Engineer: The target is TusC, a sulfurtransferase complex subunit from Pseudomonadota: MSTANTSAVTGSKPGQTAKTTVILFSQPPYDGQSSREAIDVMLSFAAYGQRVQPVFTGNGVFQLVKHQNPAKIGAKSPIKILSAPGLYGIEKVHIDRDSLLARGLTARDIFIDYDEVATSEISTLIHHADQVLIY

The starting design is a 65-residue minibinder: PYILLRPIEFLEEIYEYMDEKYKELKEYIKENGDDDEDSKELLEEFRRMMRTFKRFFERVLRQNQ

Where does it sit?

Analyst: Its two helices cover the target helix bearing Glu37, Asp40, Val41, Ser44, Phe45 and Tyr48, while its N-terminal loop lies beside the target strand from Gln131 to Tyr135. Nothing here is measured; structures and binding effects alike are a model's predictions.

Engineer: Each trial mutates the best design so far. What do F10Y and Y17N do to the starting binder?

Analyst: Predicted binding is reduced. In the binder's first helix, Phe10 and Tyr17 both rest against target Tyr48, and Phe10 also meets target Lys19, Gln50 and Gln131. The variant has no reliable pose, so poorer packing around Tyr48 is only an inference.

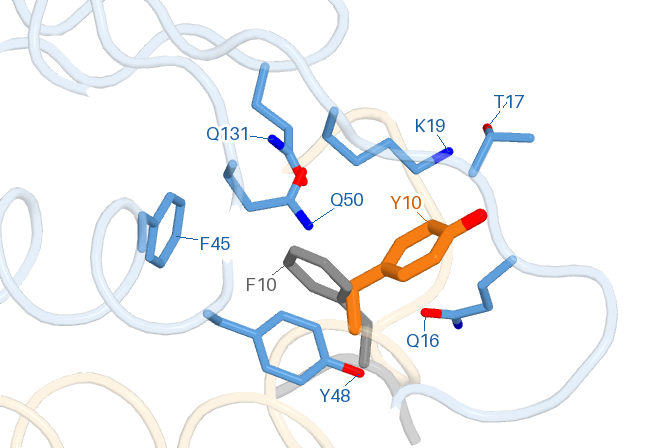
F10Y is overlaid on the earlier pose, with the old side chain gray, the new one orange, and target residues including Lys19 and Tyr48 blue. Here and below, any dashes link polar atoms that lie close in one sampled model; the description keeps to bonds found in a majority of the models.

Engineer: What about L5I, L11I, I14T and F53H?

Analyst: That set ranks lower, and its placement is uncertain. Binder Ile14 and Phe53, one from each helix, converge on target Ser44 and Phe45. Histidine may be too polar for this patch, though its effect cannot be separated from the rest.

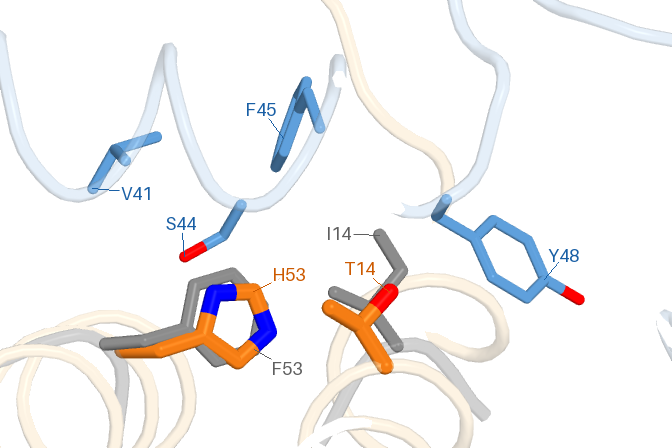
I14T and F53H are overlaid on the earlier pose beside target Val41, Ser44, Phe45 and Tyr48.

Engineer: And I3G, F10L, I14T and Y17F?

Analyst: They are predicted to be harmful. Binder Ile3 only grazes the target strand, while the other three original residues all contact target Tyr48. Glycine could loosen the loop, but no dependable pose shows what changes.

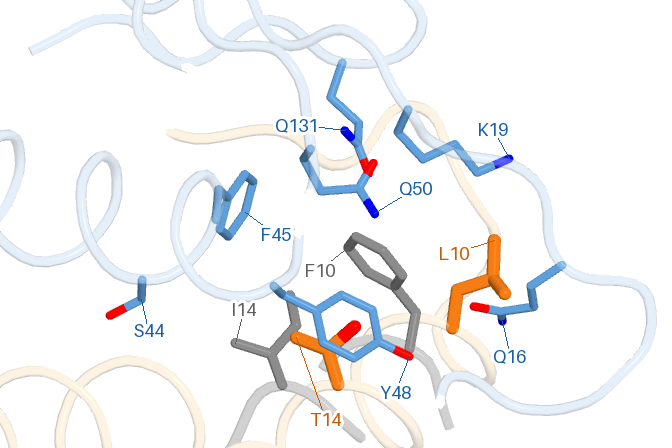
F10L and I14T are laid onto the earlier pose near target Lys19, Phe45 and Tyr48.

Engineer: How does P1R with I14Y fare?

Analyst: The calculation disfavors it. Binder Pro1 hardly reaches target Ile134, whereas binder Ile14 nestles among target Ser44, Phe45 and Tyr48. The new contacts are unresolved, but tyrosine may be too bulky for that space.

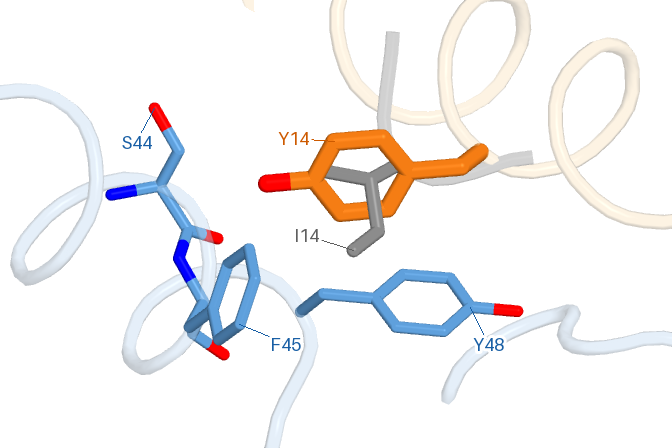
I14Y is superimposed on the earlier pose with target Ser44, Phe45 and Tyr48.

Engineer: What happens with E13D and F56L?

Analyst: The pair is predicted to be deleterious. Binder Glu13 hydrogen-bonds to target Tyr48, and Phe56, in the binder's second helix, covers target Glu37, Val41, Phe45 and Leu133. The shorter aspartate might miss that hydrogen bond, although the variant cannot be placed with confidence.

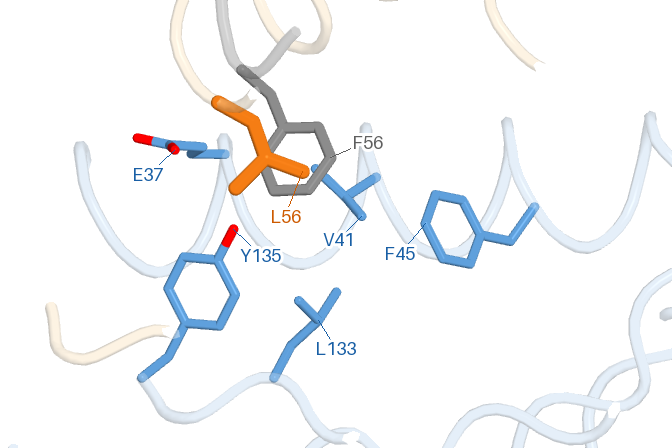
F56L is shown with target Glu37, Val41, Phe45 and Leu133.

Engineer: And I3F with T52K?

Analyst: This variant ranks lower and lacks a trustworthy pose. Binder Thr52 fits against target Glu37 and Asp40, hydrogen-bonding to the latter. Lysine complements their charge but may sacrifice that close fit; the larger ring at binder position 3 could also contribute.

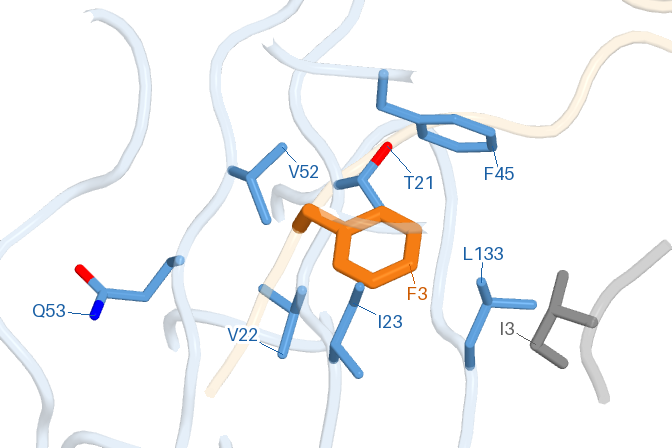
I3F is overlaid on the earlier pose near target Ile23, Phe45 and Leu133.

Engineer: What do L5F and F10L give?

Analyst: Predicted binding is improved, and this becomes the best design so far. Binder Phe5 keeps leucine's contact with target Gln131 and adds Asp130, while binder Leu4 and Pro7 gain contacts with target Val132 and Gln131, respectively. Binder Leu10 retains only target Tyr48. A closer fit between loop and strand may explain the gain, but neither mutation is tested alone.

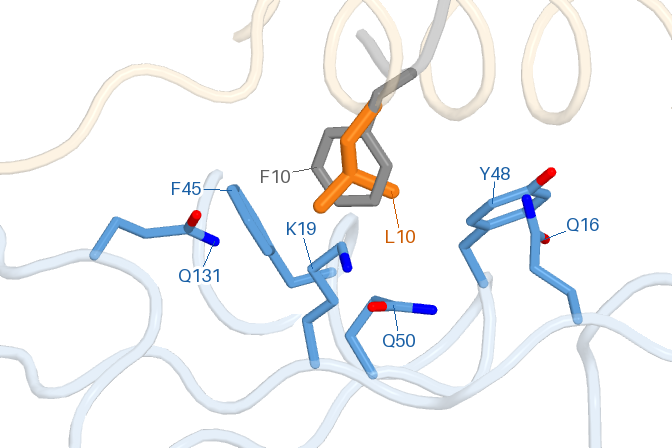
F10L is shown among target Lys19, Tyr48, Gln50 and Gln131.

Engineer: From that design, what about F5M and R59E?

Analyst: They are predicted to be harmful, with no clear pose. Binder Arg59 forms a salt bridge with target Glu37, so glutamate plausibly turns attraction into repulsion. The binder also gives up the ring lying against target Asp130 and Gln131.

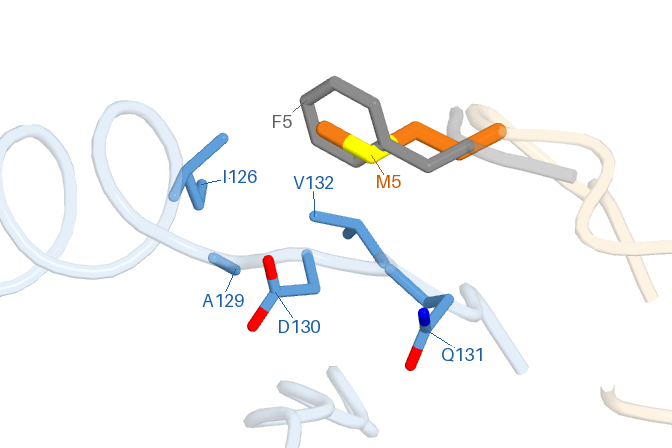
F5M appears beside target Asp130, Gln131 and Val132.

Engineer: And F5W, L10Y, F53I and F56L together?

Analyst: Predicted binding is essentially unchanged, so they are not kept. Binder Trp5 shifts to target Val132, and binder Tyr10 trades target Tyr48 for Lys19. Binder Ile53 preserves the contacts with target Val41, Ser44 and Phe45, and binder Leu56 holds target Val41 and Leu133 but loses Glu37. Those two positions may need hydrophobic bulk more than aromatic rings.

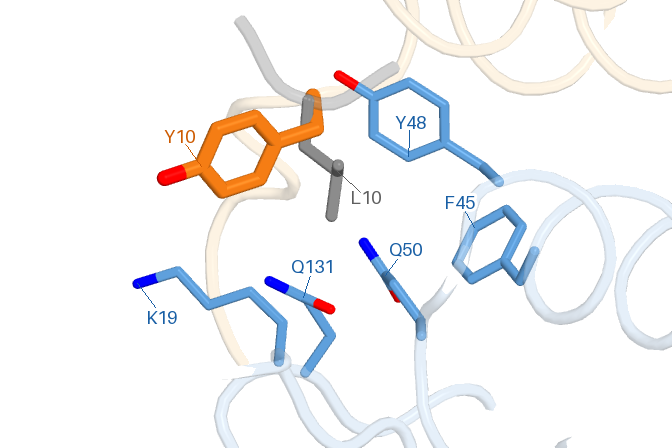
L10Y is drawn with target Lys19, Phe45 and Tyr48.

Engineer: How about Y2M, F5M, E13Y and F56Y?

Analyst: That combination ranks far lower. It replaces binder Glu13, here hydrogen-bonded to target Gln16 and Tyr48, adds a hydroxyl near nonpolar target Val41 and Leu133, and removes two rings from the binder's loop. Without a credible pose, any of these could be responsible.

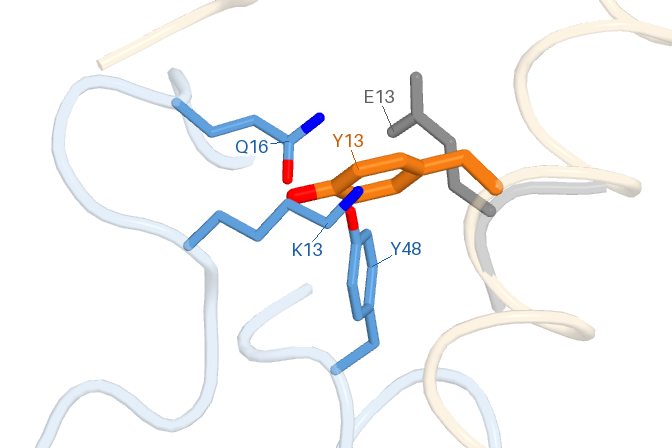
E13Y is laid onto the earlier pose near target Lys13, Gln16 and Tyr48.

Engineer: What comes of P1M and F53N?

Analyst: Predicted binding is reduced. Binder Pro1 touches target Tyr135, and binder Phe53 covers target Val41, Ser44 and Phe45. The new arrangement is uncertain, but a small, polar asparagine probably suits that largely hydrophobic surface poorly.

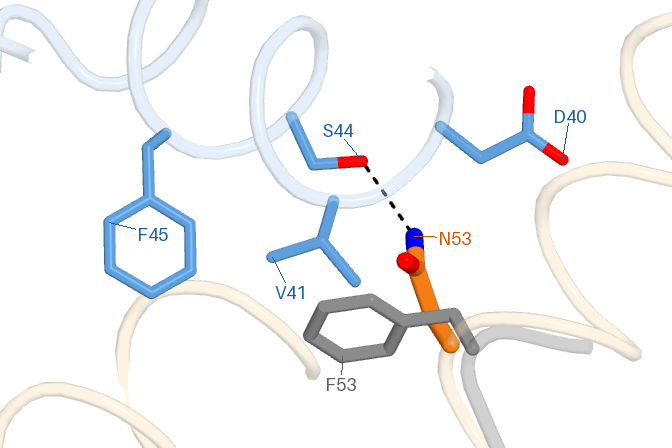
F53N is shown with target Asp40, Val41, Ser44 and Phe45.

Engineer: And L4G with R59E?

Analyst: These are disfavored by the calculation and yield no firm pose. Binder Leu4 meets target Val132 through both packing and a backbone hydrogen bond; glycine removes the side chain and adds flexibility. R59E again puts an acid near target Glu37, though it is again accompanied by another mutation.

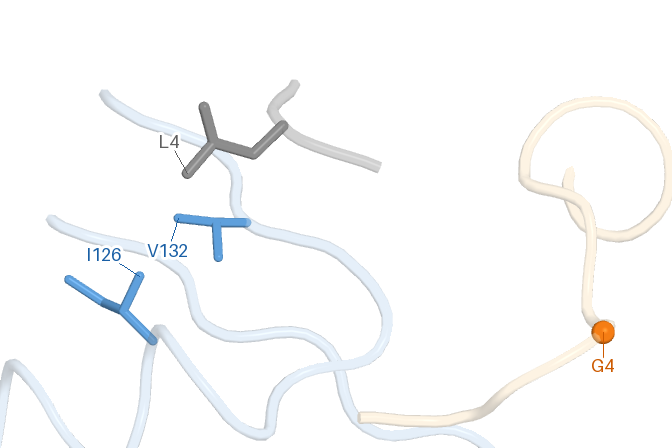
L4G is overlaid on the earlier pose beside target Ile126 and Val132.

Engineer: What about F5Y and Y17D?

Analyst: The pair ranks lower. Binder Tyr5 keeps target Asp130 and Gln131 and adds Val132, while binder Asp17 still touches target Tyr48. The contacts alone do not explain the drop, though aspartate may be a poorer partner for an aromatic ring.

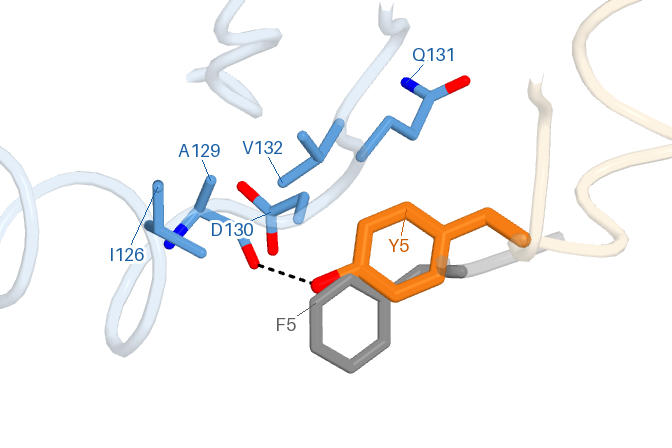
F5Y appears with target Asp130, Gln131 and Val132.

Engineer: How do L4A, R6Y, P7N and I14T fare?

Analyst: They are predicted to be strongly beneficial, and all four carry forward. The binder's loop rearranges its contacts: position 4 leaves target Val132 for Ile134, Tyr6 reaches target Leu133 where arginine had no steady partner, and Asn7 adds a hydrogen bond involving the backbone to the contact with target Gln131. Binder Tyr2 gives up its backbone bond to target Ile134 and settles against target Leu24, Thr57 and Ile122, while binder Pro1 and Ile3 lose contacts.

Binder Thr14 touches the same residues as isoleucine did. That suggests the loop's new hydrophobic packing drives the gain, although no mutation is isolated.

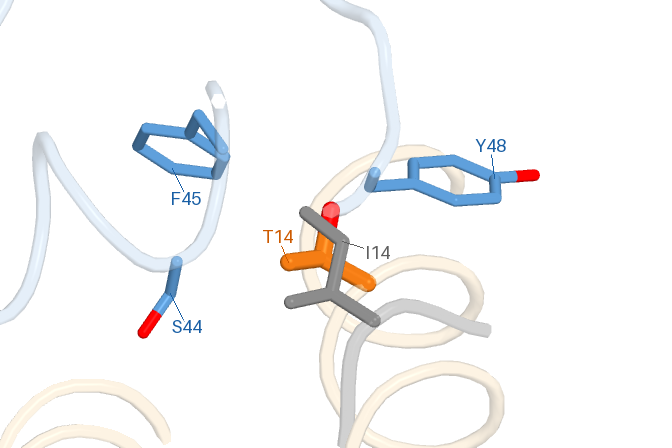
I14T is shown against target Ser44, Phe45 and Tyr48.

Engineer: On that background, what do Y2N, A4Y, L11V and K30R do?

Analyst: Predicted binding is sharply reduced. Binder Asn2 and Tyr4 restore backbone bonds to target Ile134 and Val132, but position 2 loses its packing against target Leu24, Thr57, Ile122 and Ile126. Binder Val11 still meets target Phe45, and binder position 30 has no steady contact either way. Filling the hydrophobic patch may matter more than those backbone bonds.

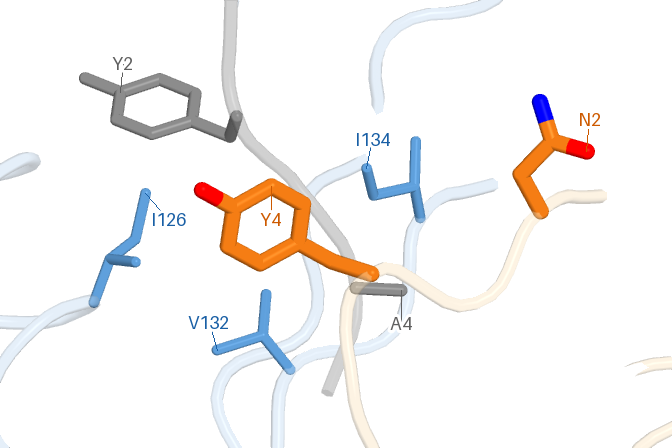
Y2N and A4Y are shown near target Ile126, Val132 and Ile134, with the old binder laid onto the new pose.

Engineer: And A4P with L10P?

Analyst: The calculation strongly disfavors them and finds no convincing pose. Binder Leu10 now contacts target Lys19, Tyr48, Gln50 and Gln131. Proline lacks the backbone amide hydrogen and may distort the first helix there, while at binder position 4 it could constrain the loop beside target Ile134.

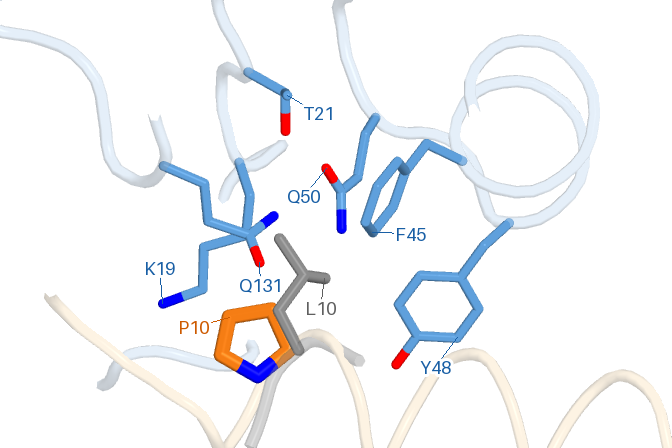
L10P is drawn among target Lys19, Tyr48, Gln50 and Gln131.

Engineer: What about E13D and M49E?

Analyst: They are predicted to be very harmful. Binder Met49 lies against target Asp40 and Leu43, so glutamate would bring negative charge beside an acid and a nonpolar side chain. Shortening binder Glu13 could also cost its hydrogen bond to target Tyr48. Both are inferences, since the variant's placement is unreliable.

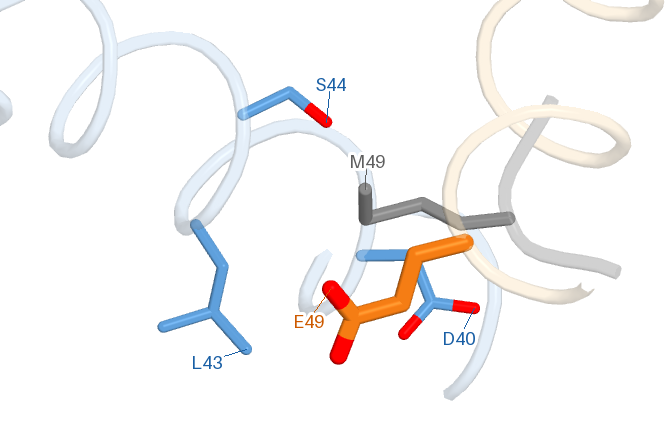
M49E appears beside target Asp40, Leu43 and Ser44.

Engineer: How does L11I with L25M do?

Analyst: It ranks higher and becomes the best design so far. Binder Ile11 contacts target Phe45, as leucine did, and binder position 25 has no steady target contact before or after. Binder Phe56 gains target Phe45, while binder Leu10 loses target Gln131. Subtle repacking around Phe45 is plausible, but the contacts do not settle which mutation helps.

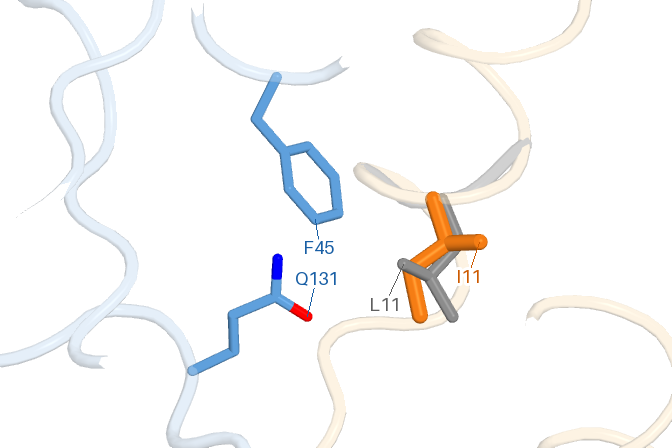
L11I is shown with target Phe45 and Gln131.

Engineer: And Y2L, A4K, L10Y and R48S?

Analyst: That variant ranks far lower. Binder Leu2 loses the patch that tyrosine occupied, and binder Lys4 leaves target Ile134, only brushing nearby residues. Binder Tyr10 keeps target Lys19 but exchanges Phe45, Tyr48 and Gln50 for Asp130. Binder position 48 has no stable partner in either design, so lost hydrophobic packing is the likelier cause.

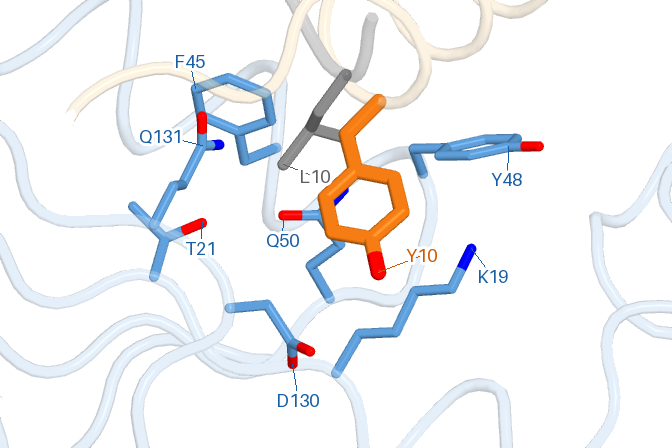
L10Y is drawn with target Lys19, Phe45, Tyr48 and Asp130.

Engineer: Which design is best overall?

Analyst: The one carrying L4A, L5F, R6Y, P7N, F10L, L11I, I14T and L25M, which ranks far above the start and has a confidently predicted interface. Its sequence is: PYIAFYNIELIEETYEYMDEKYKEMKEYIKENGDDDEDSKELLEEFRRMMRTFKRFFERVLRQNQ

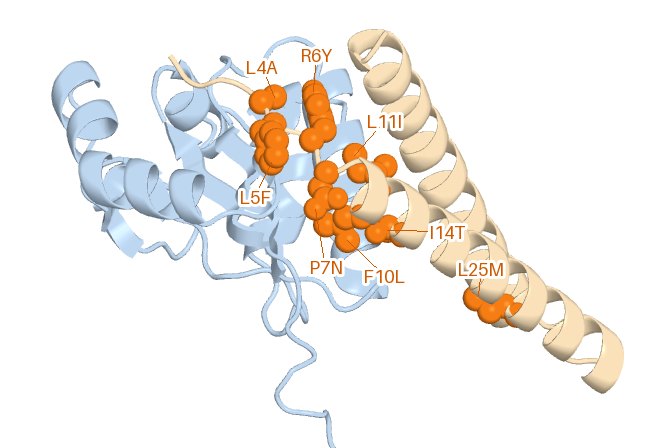
The final complex shows the target in pale blue and the binder in pale orange, with side chains that differ from the start as orange spheres.

Engineer: What does this target want from a binder?

Analyst: The predictions favor a loop fitted along the target strand and two helices enclosing target Phe45. In the binder's loop, that means an aromatic Tyr2 on the patch around target Leu24 and Ile122, a small Ala4 by target Ile134, rings at positions 5 and 6, and Asn7 at target Gln131. Binder Phe5 also pairs its backbone with target Val132.

In the binder's first helix, they favor aliphatic side chains at 10 and 11, a compact residue at 14, and Glu13 and Tyr17 against target Tyr48. In the second, they favor hydrophobic residues at 49, 53 and 56, with Thr52 hydrogen-bonding to target Asp40 and Arg59 pairing with target Glu37.

The calculation disfavors variants that lose binder Tyr2, put acids at 17, 49 or 59, make 53 polar, or introduce proline at 4 and 10. Because these mutations all come in combinations, each preference remains an inference.